Scientist: This site on the Aeromicrobium mini-circle protein mixes an arginine, a tryptophan and an acidic loop. How can a nanobody satisfy charged and greasy groups so close together?

Target: MNGRSDLVLYLRRSREAVWRAVDGVDEYDARRPLTPSGTNLLGLVKHLATVEYGYVARCSGFAGDLDLPWDDEDDEVNADLWLTPDQSARSIINLHVAVAAHTERAAAALPPDAPATVPWWREPETTFDRLLVHLVAETAQHAGHLEILREQLDGQGDAWDADRSERDASWWAAQVGRIEAAAEPFRGSGATVAAVRA

Starting nanobody: QVQLVESGGGLVQAGGSLRLSCAASGSSLIIIFMGWYRQAPGKQRELVATINAAGVTNYADSVKGRFTISRDNAKNTVYLQMNSLKPEDTAVYYCRHFPYEKKQFRSYWGQGTQVTVSS

The predicted pose of the binder on its target:
Amino acid sequence: MNGRSDLVLYLRRSREAVWRAVDGVDEYDARRPLTPSGTNLLGLVKHLATVEYGYVARCSGFAGDLDLPWDDEDDEVNADLWLTPDQSARSIINLHVAVAAHTERAAAALPPDAPATVPWWREPETTFDRLLVHLVAETAQHAGHLEILREQLDGQGDAWDADRSERDASWWAAQVGRIEAAAEPFRGSGATVAAVRA
Amino acid sequence: QVQLVESGGGLVQAGGSLRLSCAASGSSLIIIFMGWYRQAPGKQRELVATINAAGVTNYADSVKGRFTISRDNAKNTVYLQMNSLKPEDTAVYYCRHFPYEKKQFRSYWGQGTQVTVSS
Repeated sequence: MNGRSDLVLYLRRSREAVWRAVDGVDEYDARRPLTPSGTNLLGLVKHLATVEYGYVARCSGFAGDLDLPWDDEDDEVNADLWLTPDQSARSIINLHVAVAAHTERAAAALPPDAPATVPWWREPETTFDRLLVHLVAETAQHAGHLEILREQLDGQGDAWDADRSERDASWWAAQVGRIEAAAEPFRGSGATVAAVRA
Repeated sequence: QVQLVESGGGLVQAGGSLRLSCAASGSSLIIIFMGWYRQAPGKQRELVATINAAGVTNYADSVKGRFTISRDNAKNTVYLQMNSLKPEDTAVYYCRHFPYEKKQFRSYWGQGTQVTVSS
């Protein structure tokens, strides 16, 4: 089952990138909003744990016994996107690890075409492996968001980028300067990028 | 706001039957997963039965073969048919619905309905 094992491997790698991006961050900086929409490091971890468990335990029906305290009735908007003061970083990360273990048990037990239902998708009747594809895409996307936020916060780069660790601050300042100089002719030009014809 | 209303509890003799129902009310809901839980005095709340949108069911071992969970999606209602009731089934029974709401996985609890099984 090369396809199944690749989905499990890439999901695992994506979660590891998420955990690496938040490791060692000061508690306040890990919780505070880093964008005008409120995006924060630990909130993304909480969100990823919540959605992975929701898809695997509930949409596929592979029952689990994990307690996600914010599942209960709650008036707070986006409750899975930030930590309250009584939610520790360790508890949220440990929960994501437990959710990962639950998903890997499901992957060991279910065939690729095990039925699942996601009522809000354009095609609600789906399969377990399609859920894994979705989870890889979502987890990797948010890992990328975390990596950029981490760099902006304290300059820590992605561990897989060996060039970052081999070059000093002087080299990076020069490289940033070259990039800025190349962009400067377009300052105020009025031209905009047309990426993909809609 | 989701509001859950349980009904169907009461007093019944051992060996008897009860049918619990739990209707969700509120605006449009996408309900993924529904379940029944119970809590006896002095004990922790425990899972009894669950059913997802695809109809996949799970039961606690203590009720397997005696209880049947079902759902009516048009009415956003979950049922628990309880047969061959035992005094050990005495508890407050809570329904729980798991909607997808405002792009989030949520859950809501009912207020509970008492089931008392006399010996």

Colleague: All structures and outcomes here are computed, and none is measured. Numbering runs sequentially along each chain, without an antibody scheme. Mutations always belong to the binder.

Scientist: Take P99V with Y100W in CDR3. P99 has no steady contact, and Y100 rests on target W120.

Colleague: This mutant ranks higher and becomes the current lead. V99 stays off the target, while W100 keeps the W120 contact. Its larger ring may cover that tryptophan better, though replacing proline could also help the loop.

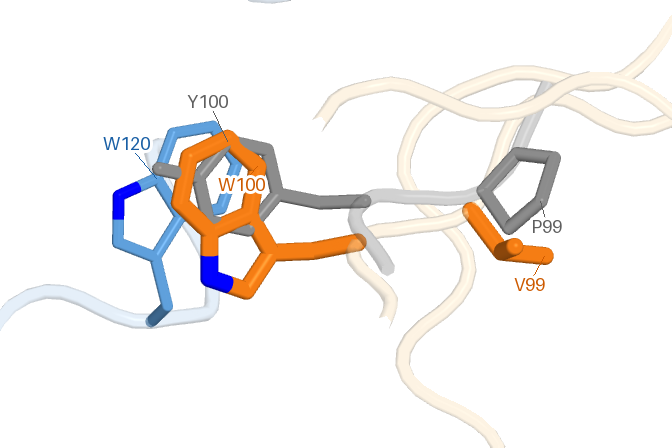
Y100W and P99V near target W120, with old side chains gray, new ones orange and target residues blue. The close-ups each come from a single predicted structure, whose polar contacts are dashed; the text counts only contacts that most of the models share.

Scientist: What about W100K with Q104H? W100 meets target W120, and Q104 hydrogen-bonds to the backbone of target N78.

Colleague: The modelled interaction gets weaker. K100 still reaches W120, and H104 touches target V77 and hydrogen-bonds to N78. Lysine may be a poor substitute for a broad ring.

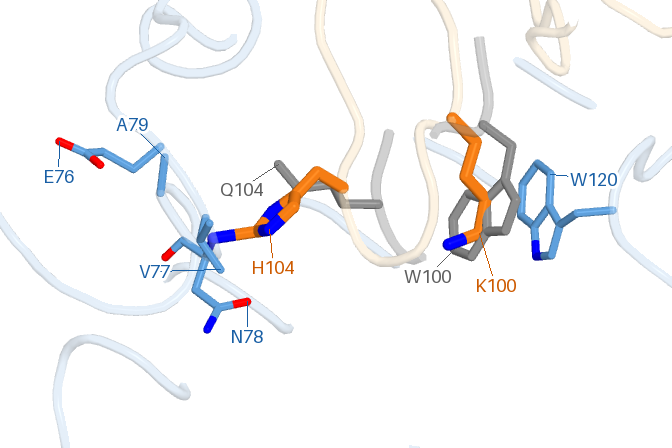
Q104H and W100K near target V77, N78 and W120.

Scientist: In CDR1, I32 touches target R58, C59, P119 and W120, and F33 lies against R58. How do I32V and F33W fare?

Colleague: They score below the current lead. W33 keeps R58, but V32 loses C59 and P119, suggesting that valine is too short to span the patch.

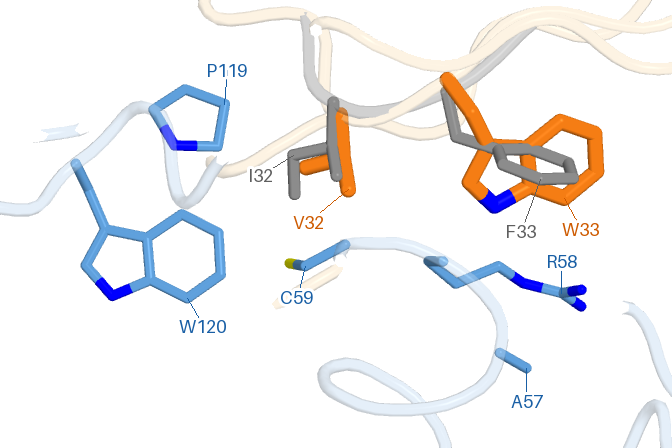
I32V and F33W near target R58, C59, P119 and W120.

Scientist: Suppose W100Y restores the tyrosine against target W120, while Y108F changes a CDR3 residue with no steady contact.

Colleague: That is computed to be unfavorable. Y100 retains W120 and F108 meets target D74, but binder N52 loses its hydrogen bond to target R58. The smaller ring at 100 may contribute.

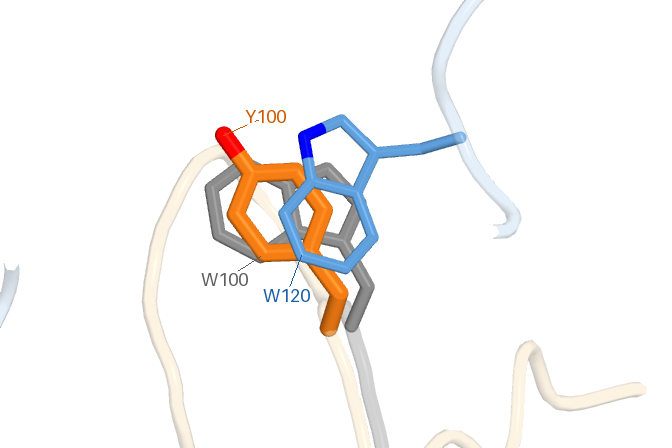
W100Y beside target W120.

Scientist: And Y108F with N52K? In CDR2, N52 hydrogen-bonds to the backbone of target R58 and C59.

Colleague: The mutant ranks far lower, with no reliable placement on the target. A long, positive lysine may fit badly beside R58.

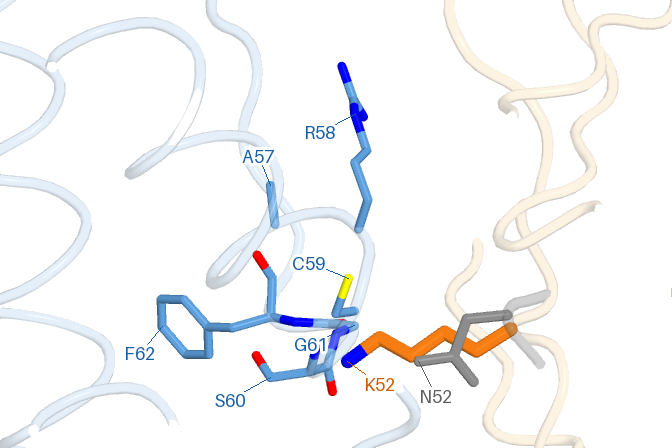
N52K laid onto the earlier pose, near target R58 and C59.

Scientist: Consider I32A with Y108L. I32 spans target R58, C59, P119 and W120, while Y108 lacks a steady partner.

Colleague: The pair is predicted to weaken binding greatly, and the complex becomes uncertain. Alanine probably leaves that patch uncovered, though L108 could share the blame.

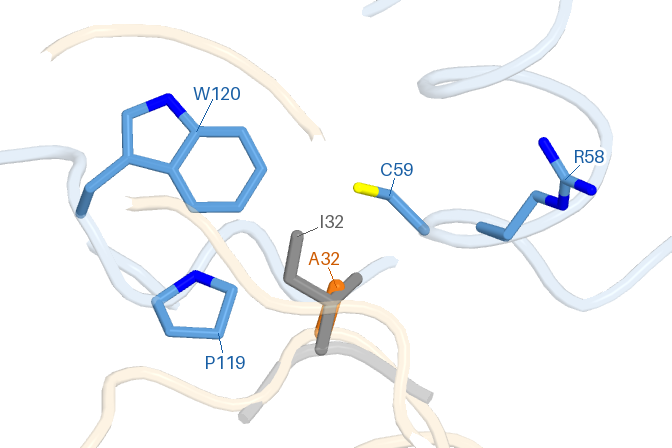
I32A near target R58, C59, P119 and W120.

Scientist: In CDR3, F98 touches target R58 and D71, and F105 touches target V51, G54 and W120. What do F98W and F105I do?

Colleague: They score far below the current lead and give no dependable pose. Tryptophan might crowd its site, or isoleucine might lack the flat face needed against the helix.

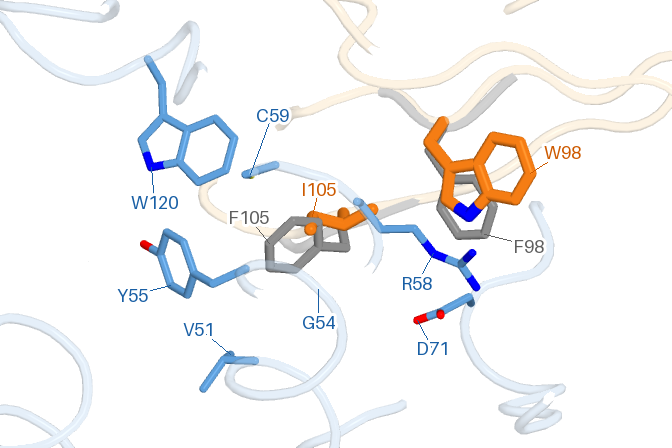
F105I and F98W laid onto the earlier pose, near target V51, G54, R58, D71 and W120.

Scientist: What of I32P with S107R? I32 covers the patch between target R58 and W120. In CDR3, S107 pairs backbones with target D71 and hydrogen-bonds to D72.

Colleague: The modelled interaction gets much weaker, with no trustworthy arrangement. Proline could distort CDR1, and arginine may be too bulky despite the acids nearby.

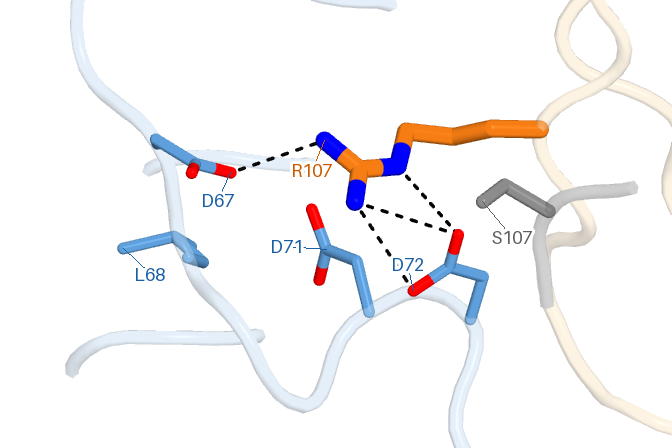
S107R near target D71 and D72.

Scientist: Take A54K with Y108W. A54, in CDR2, touches target A116, and Y108 has no lasting contact.

Colleague: This is computed to be strongly unfavorable. The pose shifts, with K54 touching target P115 and forming a salt bridge to E125, while W108 stays unengaged. Binder I32 loses target R58 and W120, and binder F33 loses R58. The new charge pair apparently cannot repay those losses.

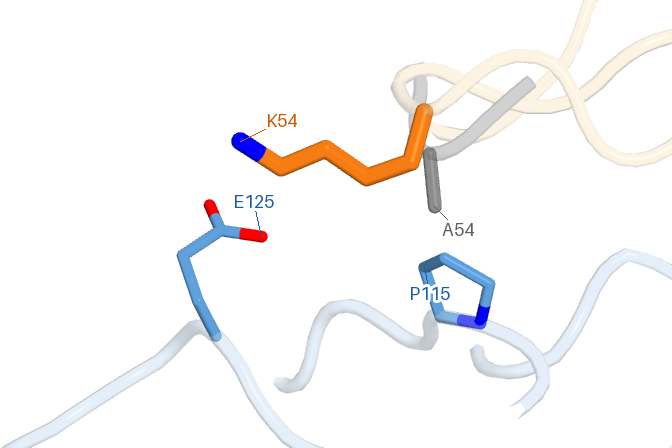
A54K near target P115 and E125, with the old binder laid onto the new pose.

Scientist: How about I32Y with N52A? I32 contacts target R58, C59, P119 and W120, and N52 bonds to the backbone of R58 and C59.

Colleague: Together they are predicted to strengthen binding, and this becomes the current lead. Y32 keeps all those partners, while A52 only grazes the target. Binder F105 also gains target T50 and Y55. Tyrosine may fill the patch well enough to offset the lost hydrogen bonds, but neither mutation appears alone.

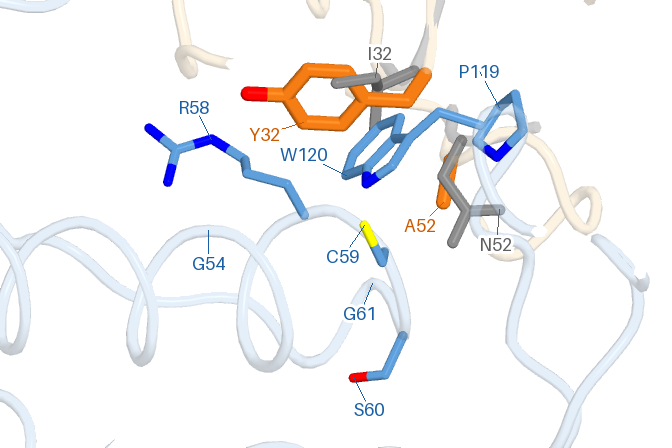
I32Y and N52A near target R58, C59, P119 and W120.

Scientist: V56 in CDR2 rests on target G61, and S107 bonds to target D71 and D72. What happens with V56L and S107G?

Colleague: The mutant ranks lower. L56 adds target F62, and G107 pairs with the backbone of target D71 and E73. However, the bond from 107 to D72 disappears and binder Y32 loses target W120, which may outweigh the gains.

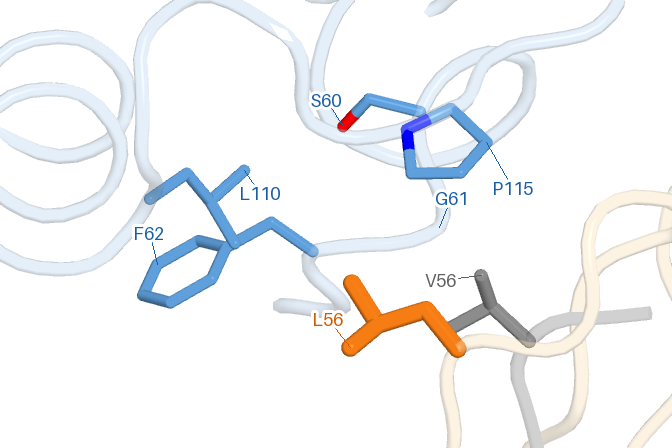
V56L near target G61 and F62.

Scientist: And F33M with W100Y, where F33 lies on target R58 and W100 on target W120?

Colleague: That scores below the current lead. Both keep their partners, so the contacts don't explain it, although the result again fits a preference for tryptophan at 100.

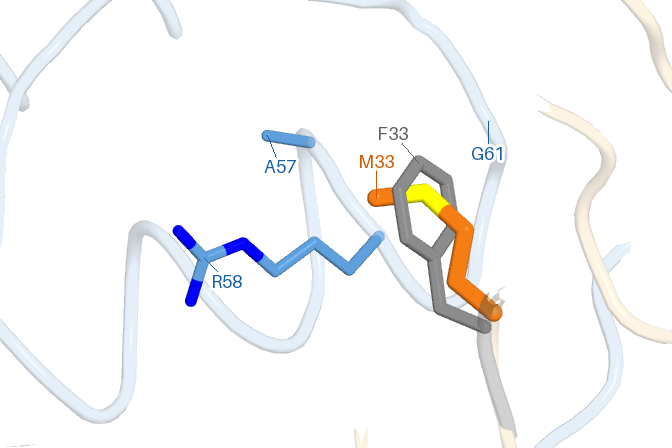
F33M beside target R58.

Scientist: Consider A52V with R96Y. A52 brushes target R58, C59 and G61. R96, in CDR3, forms a salt bridge with target D72 but sits near the positive R58.

Colleague: The pair ranks far lower, and its placement is unresolved. Tyrosine cannot keep the salt bridge, and branched valine may crowd the target backbone.

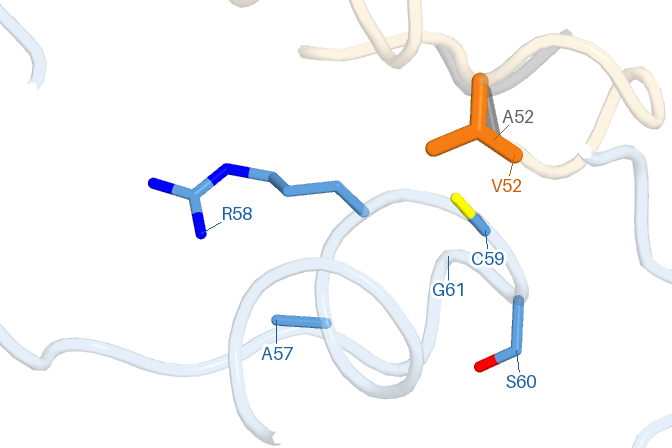
A52V laid onto the earlier pose, near target R58, C59 and G61.

Scientist: What about A53L with Q104F? A53, in CDR2, touches target T117, and Q104 touches target N78.

Colleague: Predicted binding weakens sharply, and no convincing pose emerges. Leucine may be too large against the strand, or phenylalanine may suit the polar loop poorly.

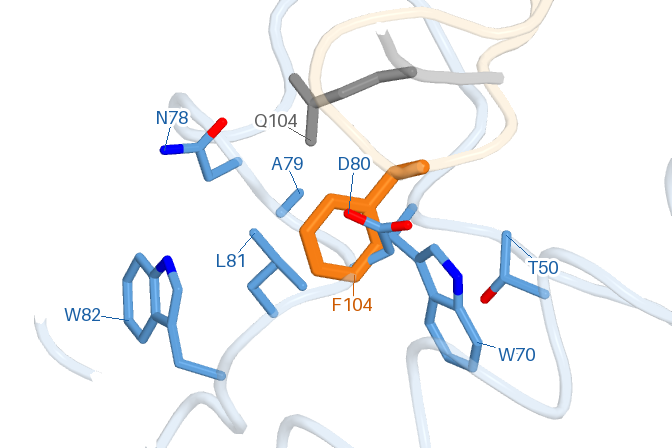
Q104F laid onto the earlier pose, near target N78, A79 and D80.

Scientist: Take F33Q with A52N. F33 lies against target R58, and A52 skims R58, C59 and G61.

Colleague: The modelled interaction gets stronger, making this the current lead. Q33 both touches and hydrogen-bonds to R58, and N52 regains the backbone bonds to R58 and C59. The amides plausibly satisfy polar groups that phenylalanine and alanine cannot, though their separate shares are unknown.

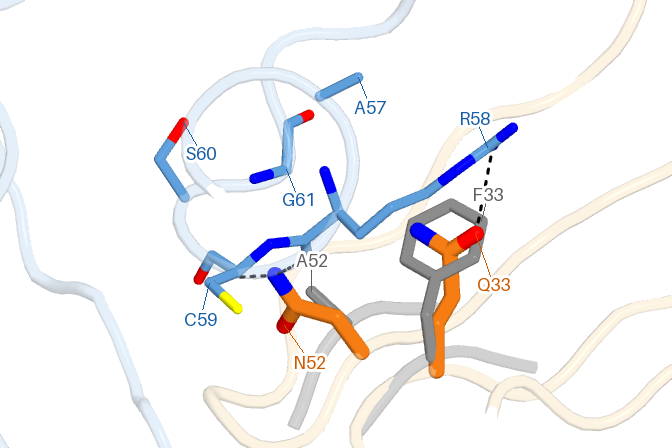
A52N and F33Q near target R58 and C59.

Scientist: Which design comes out best overall?

Colleague: That one, carrying I32Y, F33Q, P99V and Y100W, with N52 restored. It ranks far higher than the start, and its predicted interface is moderately confident.

Final nanobody: QVQLVESGGGLVQAGGSLRLSCAASGSSLIIYQMGWYRQAPGKQRELVATINAAGVTNYADSVKGRFTISRDNAKNTVYLQMNSLKPEDTAVYYCRHFVWEKKQFRSYWGQGTQVTVSS

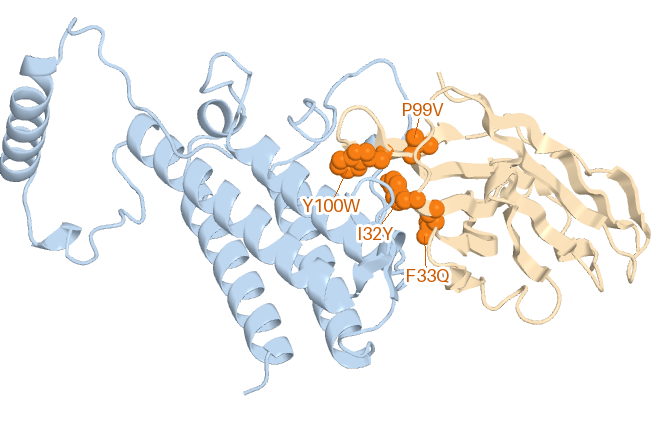
The final complex, with the target pale blue, the binder pale orange and side chains that differ from the start as orange spheres.

Scientist: So what does this target want from a binder?

Colleague: The predictions favor aromatic cover around target W120, from binder Y32, W100 and F105, with I30 alongside. At target R58, they favor the ring of binder F98 and hydrogen-bonding amides at 33 and 52. Along the target's acidic loop, binder R96 supplies a salt bridge, S107 and framework W109 supply hydrogen bonds, and Q104 meets target N78.

Since the mutations come in pairs, the cautions are inferences. The predictions argue against shrinking binder position 32 or 100, placing lysine or valine at 52, enlarging the alanines at 53 and 54, and giving up R96 or S107.